Designing a nanobody against Modifier of suppressor tRNAs

Target, Modifier of suppressor tRNAs: MKFIDFDISKAKELFVRNEVYDIMLHNGTVQEDVVLFSFDGENLETIYKFSNLDGDFWETSAVKMYRIKKEH

Starting nanobody binder, numbered sequentially along its chain: EVQLVESGGGLVQPGGSLRLSCAASGFTFSDAFMSWVRQAPGKGLEWIGTISPKGKINYNPSLKSLVTISRDNSKNTLYLQMNSLRAEDTATYYCAAIVVYRGGGYLTAERYWGQGTTVTVSS

The predicted pose of the binder on its target:
Amino acid sequence: MKFIDFDISKAKELFVRNEVYDIMLHNGTVQEDVVLFSFDGENLETIYKFSNLDGDFWETSAVKMYRIKKEH
Amino acid sequence: EVQLVESGGGLVQPGGSLRLSCAASGFTFSDAFMSWVRQAPGKGLEWIGTISPKGKINYNPSLKSLVTISRDNSKNTLYLQMNSLRAEDTATYYCAAIVVYRGGGYLTAERYWGQGTTVTVSS
């Protein structure tokens, strides 16, 4: 599956889709098997982050590209 | 069937402590992301923290000094310890899970929520 450009405008859609993703960071590193979390901070702003099974978190600003892991 | 059932809520005085529990069933507990989230009256959801399948815990930085998340995989139970409670900690507290399933050579994720347990911090 080819990677697709990510930007913050896609975060809500990816959260609603509830899929497992692979992400490519701006440094070129690929992180596999990440899920998207949604956070409402104290300021009532929705905040999204990616996390892998190890519990490493990435801000959406660190993500360059993504793909849906669930390709057949 | 997946179930998440929170308990331990109630009335507590300011400065007090409370431990909430979330009993989970219907999935492999140790393979899930488990979260605590709260909602104060008239406000949006506020994330408290998440424990990953491999055990790393991430907290909301604004709450980190007040709360401790743990889990007991042998009892399929998630815990939230809260200390030094304040009136602004009055909320409904929810347990949430992201369960990763394997099938057909790929992974899927499903989100589940409990019904919540209410904590009231009042004199």
């Amino acid at each position: 599956m080819k990677f697709i450009d990510f930007d913050i405008s896609k975060a809500k859609e990816l959260f609603v889709r509830n899929e497992v993703y692979d992400i490519m960071l701006h440094n070129g590193t690929v992180q596999e098997d990440v899920v998207l979390f949604s956070f409402d901070g104290e300021n009532l702003e929705t905040i999204y982050k990616f996390s892998n099974l190890d519990g490493d978190f990435w801000e959406t600003s660190a993500v360059k590209m993504y793909r849906i892991k669930k390709e057949h | 069937e997946v179930q998440l059932v929170e308990s331990g809520g109630g009335l507590v005085q300011p400065g007090g402590s409370l431990r909430l529990s979330c009993a989970a069933s219907g999935f492999t507990f140790s393979d899930a992301f488990m979260s605590w989230v709260r909602q104060a009256p008239g406000k949006g959801l506020e994330w408290i923290g998440t424990i990953s399948p491999k055990g790393k815990i991430n907290y909301n930085p604004s709450l980190k000094s007040l709360v401790t998340i743990s889990r007991d995989n042998s009892k399929n139970t998630l815990y939230l310890q809260m200390n030094s409670l304040r009136a602004e900690d009055t909320a409904t507290y929810y347990c949430a899970a992201i369960v990763v399933y394997r099938g057909g050579g790929y992974l899927t994720a499903e989100r589940y929520w409990g019904q919540g347990t209410t904590v009231t911090v009042s004199s």

Every structure and binding outcome described here is a computational prediction, not a measurement.

1. For the binder mutation Phe29→Val, the prediction is improved binding over the starting design. Position 29 lies in CDR1, and neither side chain keeps a consistent contact with the target. Elsewhere, binder Trp47 loses its packing against target Phe57, so the contacts do not explain the gain. This design becomes the reference, the best so far and the base for further mutations.

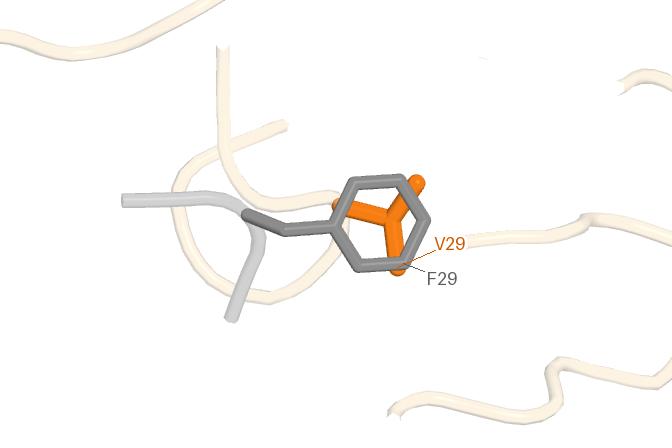
Phe29→Val, with the old side chain gray and the new one orange; target residues, blue in close-ups, are too distant to be drawn here. Each close-up shows one of several predicted models, with close polar atoms joined by dashes; the text counts only contacts that most of the models share.

2. Against the reference, Lys56→His + Arg111→Gln is predicted to bind far more weakly. In the reference, CDR2 Lys56 forms a salt bridge with target Asp56, while CDR3 Arg111 hydrogen-bonds to target Asn18 and to the backbone of target Phe15 and Leu36. The double mutant cannot be placed reliably on the target. Either mutation, or both, could be responsible, and neither is kept.

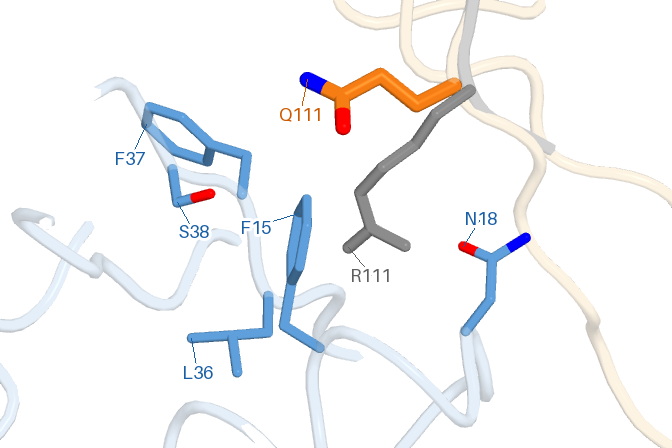
Arg111→Gln, overlaid on the earlier design's pose, with target Phe15, Asn18, Leu36, Phe37 and Ser38.

3. Following Val100→Phe, the modelled complex shows impaired binding. In CDR3, the valine touches only target Leu53, whereas the larger ring also reaches target Val20 and Val35. Meanwhile, binder Arg111 loses its hydrogen bond to the backbone of target Phe15, although that need not be the cause. More hydrophobic contact does not guarantee a better design, and the reference stands.

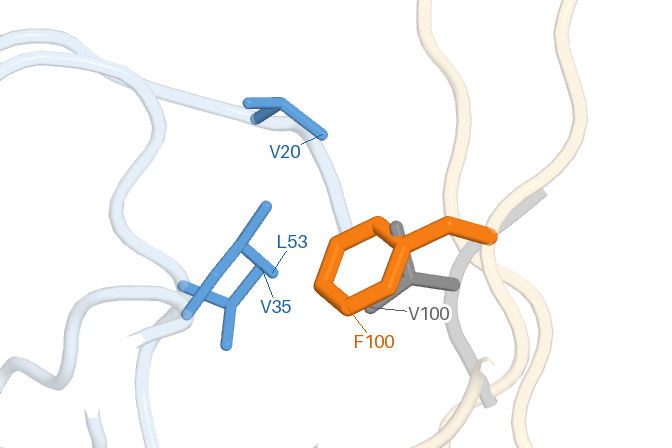
Val100→Phe beside target Val20, Val35 and Leu53.

4. The Phe33→Asn variant is expected to bind the target much worse. In CDR1, Phe33 rests against target Val35, Ser51, Asn52 and Leu53. With asparagine, no dependable binding arrangement emerges. A small polar amide probably cannot cover the surface that the broad ring occupies, and the mutation is dropped.

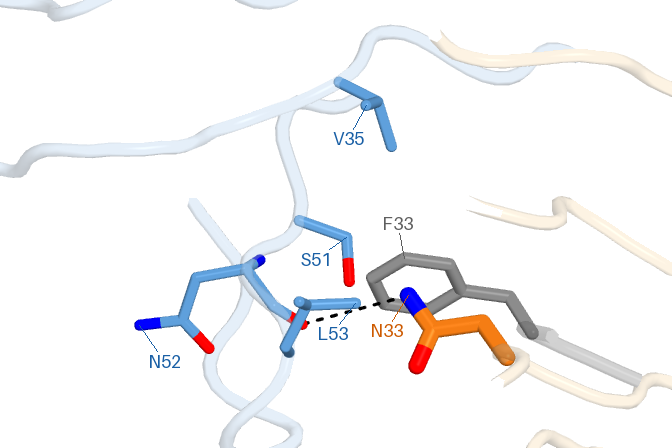
Phe33→Asn with target Val35, Ser51, Asn52 and Leu53.

5. In silico, Lys54→Asn should leave affinity about the same. This CDR2 residue keeps its backbone-to-backbone hydrogen bond with target Leu53 and its packing against target Leu53 and Asp54, while its salt bridge to Asp54 becomes a hydrogen bond. The charge therefore seems dispensable. Elsewhere, binder Trp47 regains target Phe57, and binder Arg111 loses its bond to the backbone of target Phe15. The reference keeps lysine.

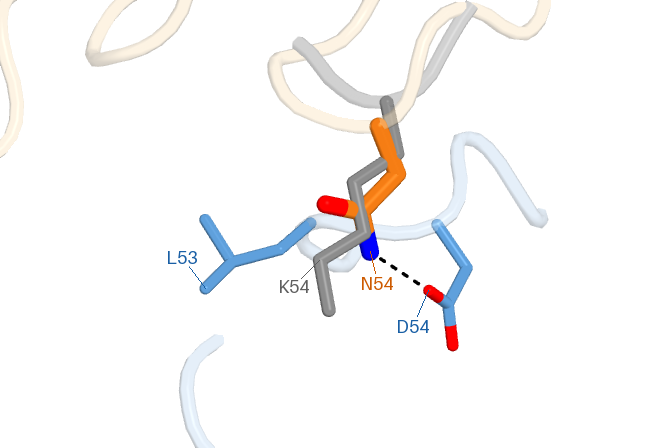
Lys54→Asn next to target Leu53 and Asp54.

6. For Lys56→Tyr, the computed verdict on binding is strongly unfavorable. The CDR2 lysine lies against target Gly55 and pairs with target Asp56, but the tyrosine design has no well-defined position on the target. The likely cost is the lost charge pairing, perhaps along with the bulk of the ring. Lys56 stays.

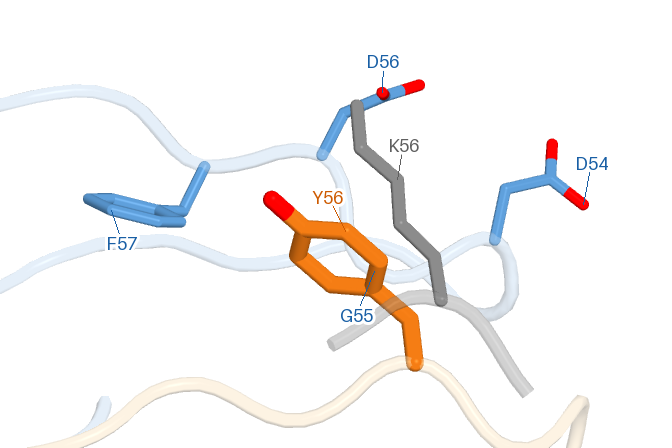
Lys56→Tyr with target Asp54, Gly55, Asp56 and Phe57.

7. The prediction for Ser52→Ile is severely impaired binding. Ser52, in CDR2, hydrogen-bonds to the backbone of target Leu53, and its replacement yields no trustworthy complex. Isoleucine lacks the hydroxyl and adds a branched hydrocarbon, which plausibly crowds the close approach between CDR2 and this target loop. The reference is unchanged.

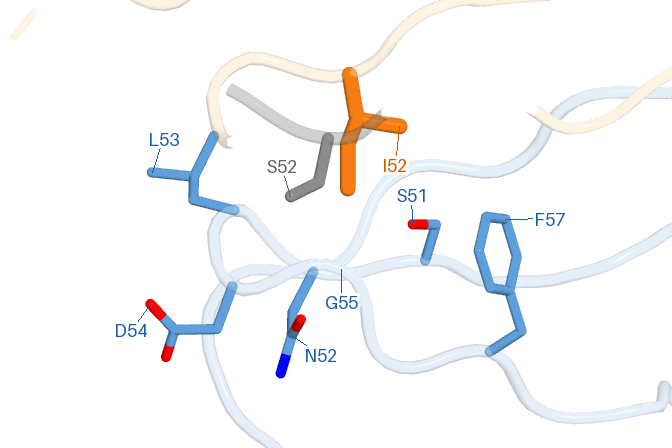
Ser52→Ile beside the target stretch from Ser51 to Gly55, and target Phe57.

8. Compared with the reference, Tyr106→Gln + Arg111→Phe gives weaker predicted binding. Both sites are in CDR3. Gln106 still lies against target Lys70, as the tyrosine does. Phe111 only grazes target Asn18, giving up the arginine's hydrogen bonds and its packing against target Phe15, while binder Trp47 regains target Phe57. The contacts change most at position 111, but the pair does not tell us which mutation carries the cost. Both are discarded.

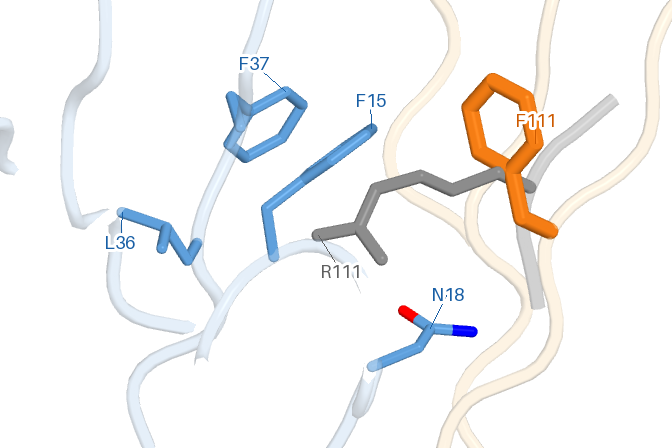
Arg111→Phe with target Phe15, Asn18, Leu36 and Phe37.

9. After Leu107→Phe, the computed complex shows poorer binding. This CDR3 leucine contacts target Val20 and Asp33. Phenylalanine keeps Val20 but exchanges Asp33 for target Lys69. Both side chains are hydrophobic, so the difference may be one of shape, with the branched leucine fitting better than a rigid ring. Leu107 is retained.

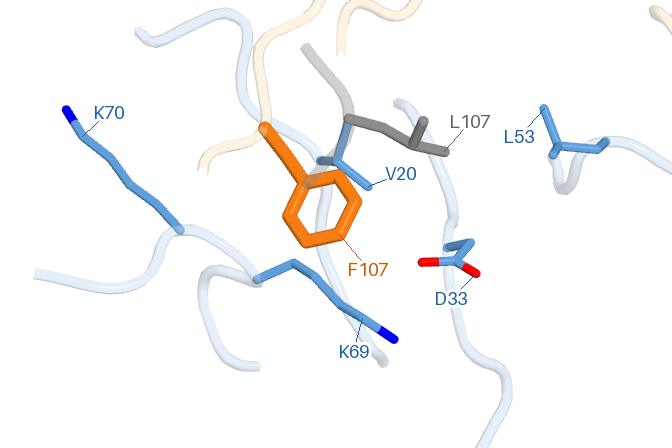
Leu107→Phe among target Val20, Asp33, Leu53, Lys69 and Lys70.

10. The Phe33→Ile variant is predicted to bind the target worse. Isoleucine holds on to target Leu53 but loses target Val35, Ser51 and Asn52. The change also reaches CDR2, where Ser52 and Lys54 lose their hydrogen bonds to the backbone of target Leu53. New packing of binder Trp47 against target Phe57, and of binder Ser52 against target Asp54, does not compensate. Hydrophobicity alone seems insufficient at position 33, and the reference stands.

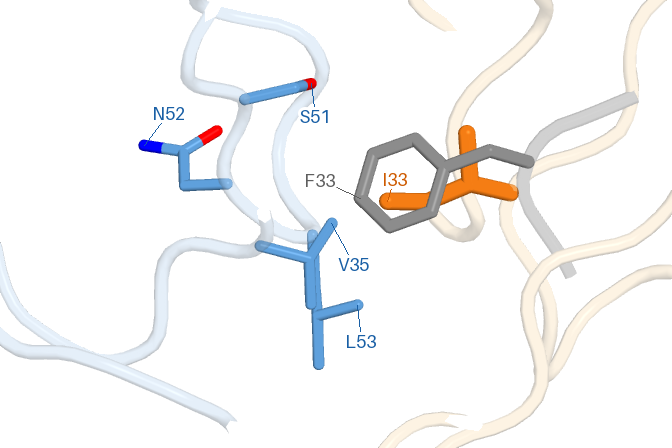
Phe33→Ile with target Val35, Ser51, Asn52 and Leu53.

11. By computation, Arg111→Met should make little difference to affinity. Methionine preserves the packing against target Phe15 but makes none of the arginine's hydrogen bonds to target Phe15, Asn18 and Leu36. A long, flexible, neutral side chain can apparently serve here, perhaps because it has no charge that needs partners as water is excluded. With no gain, the reference keeps Arg111.

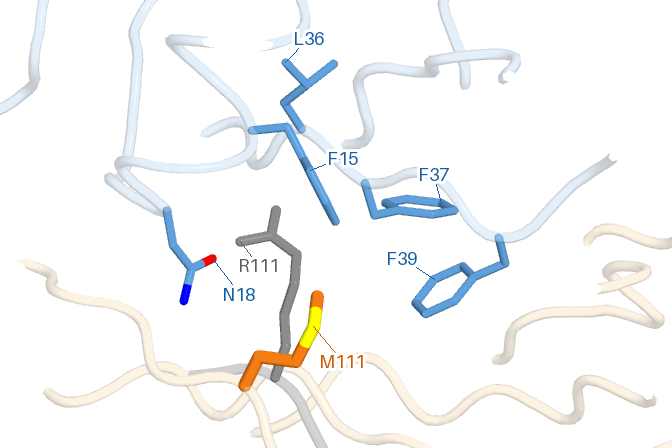
Arg111→Met with target Phe15, Asn18, Leu36, Phe37 and Phe39.

12. Looking at Phe33→Ser, the predicted effect on binding is very unfavorable. The ring that spans target Val35 and Ser51 to Leu53 is gone, and the binder finds no convincing placement. Serine and asparagine, both small and polar, fare worse than isoleucine, which suggests that this site needs a substantial packing surface. The mutation is not kept.

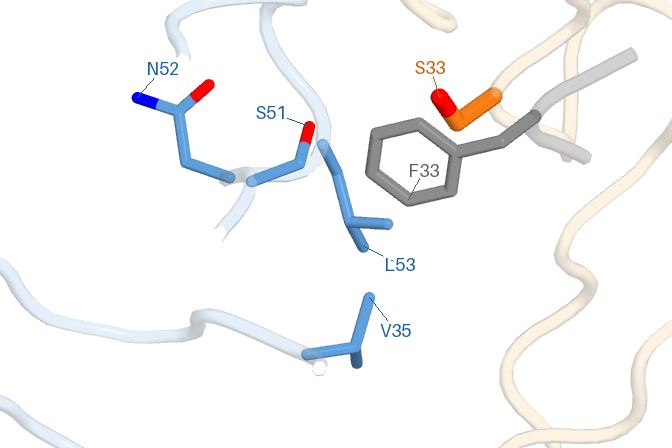
Phe33→Ser near target Val35, Ser51, Asn52 and Leu53.

13. The computed result for Ile98→Thr is improved binding. In CDR3, Ile98 packs against target Val35 and Phe37, whereas threonine only brushes target Asn18 and Phe37. Threonine keeps the branched shape while being smaller and more polar, but no new hydrogen bond appears, and the lighter contacts do not account for the gain. This design, carrying Val29 and Thr98, becomes the reference.

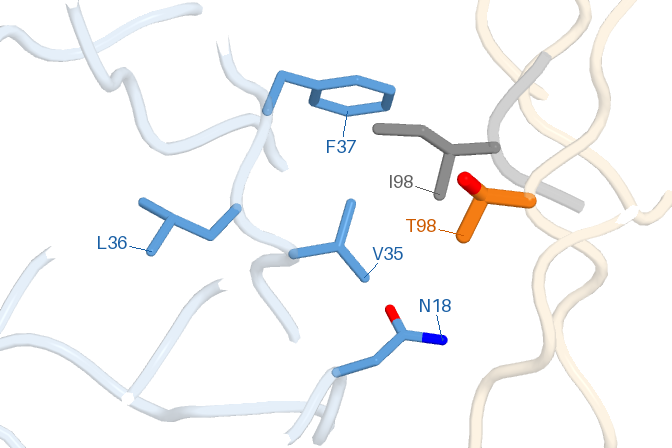
Ile98→Thr with target Asn18, Val35, Leu36 and Phe37.

14. Set against the new reference, Tyr106→Glu is far weaker in predicted binding. The CDR3 tyrosine lies along target Lys70. One might expect glutamate to form a salt bridge there, yet it makes only glancing contact with target Lys70 and Glu71. Lost packing and repulsion from Glu71 are both plausible causes. Tyr106 stays.

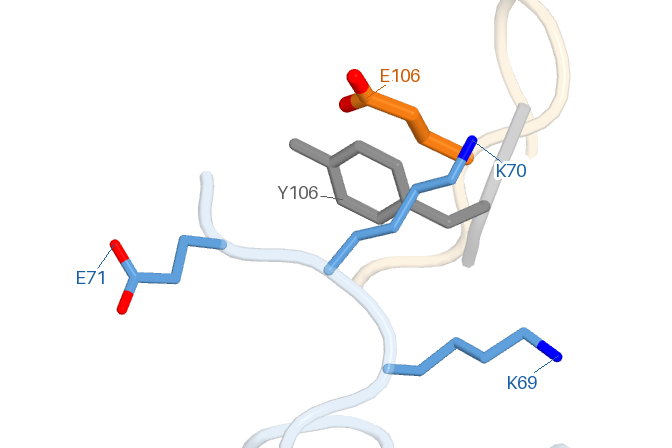
Tyr106→Glu beside target Lys69, Lys70 and Glu71.

15. Following Phe33→His + Val100→Phe, the modelled complex shows improved binding. In the reference, binder Phe33 contacts target Val35, Phe37, Ser51, Asn52 and Leu53, and binder Val100 hardly reaches Leu53. Now His33 packs against target Phe37 and hydrogen-bonds to the backbone of target Asn52, while Phe100 covers target Val20, Val35 and Leu53. Binder Thr98 also gains contact with target Val35. Recall that Val100→Phe alone is unfavorable in design 3. The two rings may share the hydrophobic surface better when the one at position 33 is smaller, but His33 is untested alone and Thr98 is also new since then, so neither mutation can take the credit. Both enter the reference.

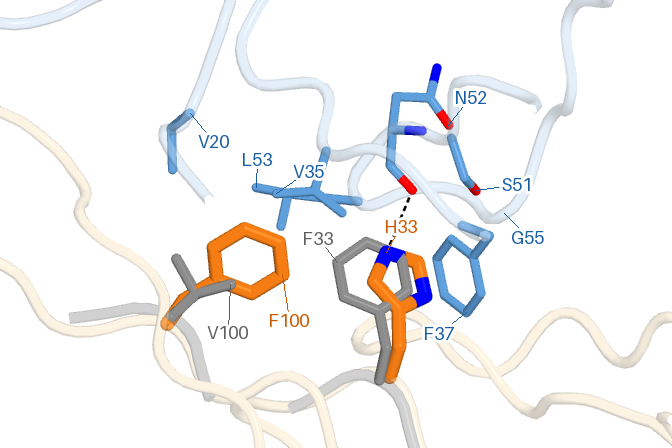
Phe33→His + Val100→Phe with target residues including Val20, Val35, Phe37, Asn52 and Leu53.

16. The Val29→Phe variant, which restores the starting residue, is expected to bind much worse. Val29 still has no lasting contact with the target, yet with phenylalanine the binder's placement becomes uncertain. This agrees with design 1 and suggests an indirect effect, possibly on the shape of CDR1. Val29 is retained.

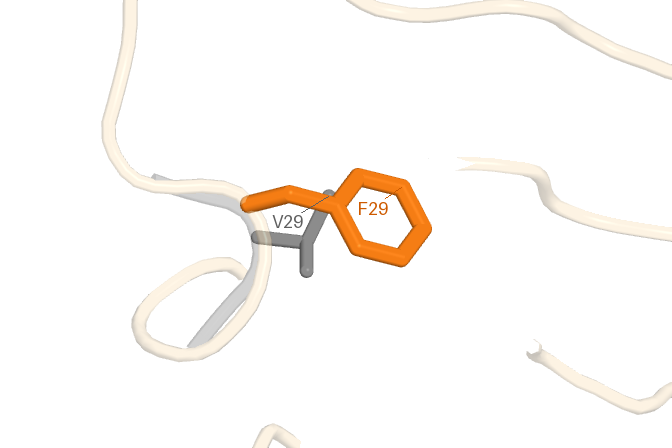
Val29→Phe, with no target residue near enough to be drawn.

17. In silico, Arg111→Lys should lower affinity sharply. Lysine keeps the charge, the packing against target Phe15 and the hydrogen bonds to target Asn18 and Leu36, but loses the bond to the Phe15 backbone and the packing against Asn18. In CDR2, Ser52 and Lys54 lose their hydrogen bonds to target Leu53, and Lys54 stops packing against it. Since methionine is tolerated in an earlier reference without any of arginine's hydrogen bonds, the loosening of CDR2 may matter more than the local losses. Arg111 stays.

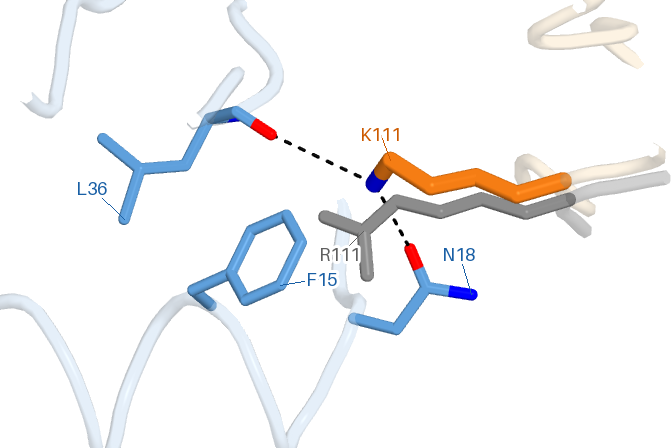
Arg111→Lys with target Phe15, Asn18 and Leu36.

18. For Ala109→Glu, the predicted binding verdict is strongly unfavorable. This CDR3 alanine lightly touches target Asn18, Val20 and Val35, and the glutamate design gives no reliable complex. A longer, charged side chain is probably hard to accommodate beside two valines, so light contact need not mean spare room. The mutation is dropped.

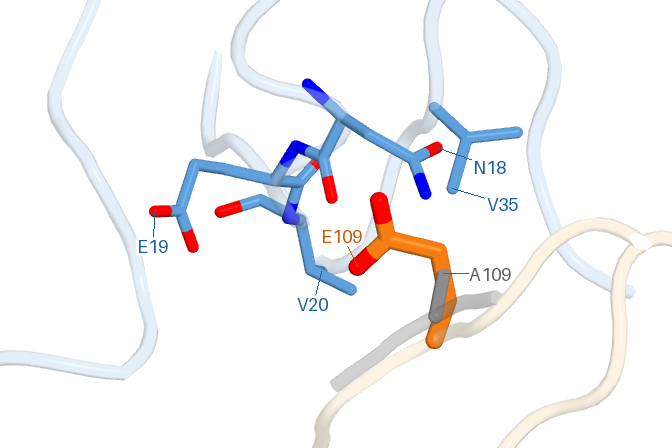
Ala109→Glu with target Asn18, Glu19, Val20 and Val35.

The best design overall is design 15, which carries Phe29→Val + Phe33→His + Ile98→Thr + Val100→Phe and is predicted to bind far better than the starting nanobody, with a confidently modelled interface.

Its sequence: EVQLVESGGGLVQPGGSLRLSCAASGFTVSDAHMSWVRQAPGKGLEWIGTISPKGKINYNPSLKSLVTISRDNSKNTLYLQMNSLRAEDTATYYCAATVFYRGGGYLTAERYWGQGTTVTVSS

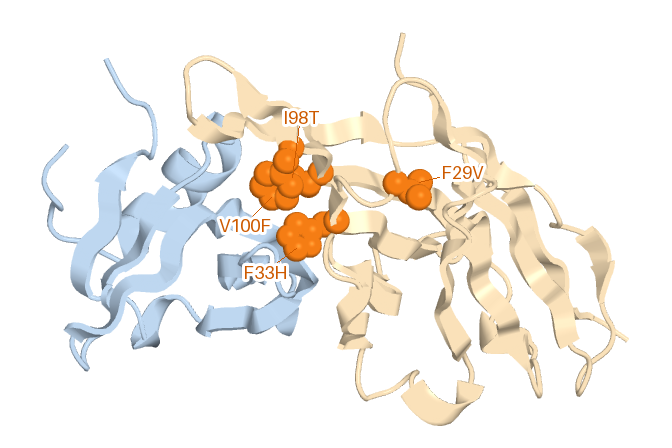
The whole final complex, with the target pale blue, the binder pale orange and the side chains that differ from the start shown as orange spheres.

What does this target want from a binder? The predictions favor covering its hydrophobic surface at Val20, Val35, Phe37 and Leu53 with binder His33 and Phe100 together, supported by Thr98 and Leu107. Binder position 33 does best with an aromatic ring, and Phe100 is favored only in the company of His33 and Thr98. Away from the interface, valine is preferred to phenylalanine at binder position 29.

Along target Leu53 to Phe57, the predictions favor a CDR2 that hydrogen-bonds to the target backbone, with a small serine at 52 and a lysine at 56 to pair with target Asp56. Binder position 54 accepts lysine or asparagine. In CDR3, they favor Tyr106 against target Lys70, and Arg111 against target Phe15, Asn18 and Leu36, with methionine a comparable alternative in the one background tried. Binder Leu45, Trp47, Thr50, Pro53 and Asn58 also contact the target, but their preferences are untested.

The predictions argue against asparagine, serine or isoleucine at binder position 33, isoleucine at 52, tyrosine at 56, phenylalanine at 107, glutamate at 106 or 109, and the seemingly conservative lysine at 111.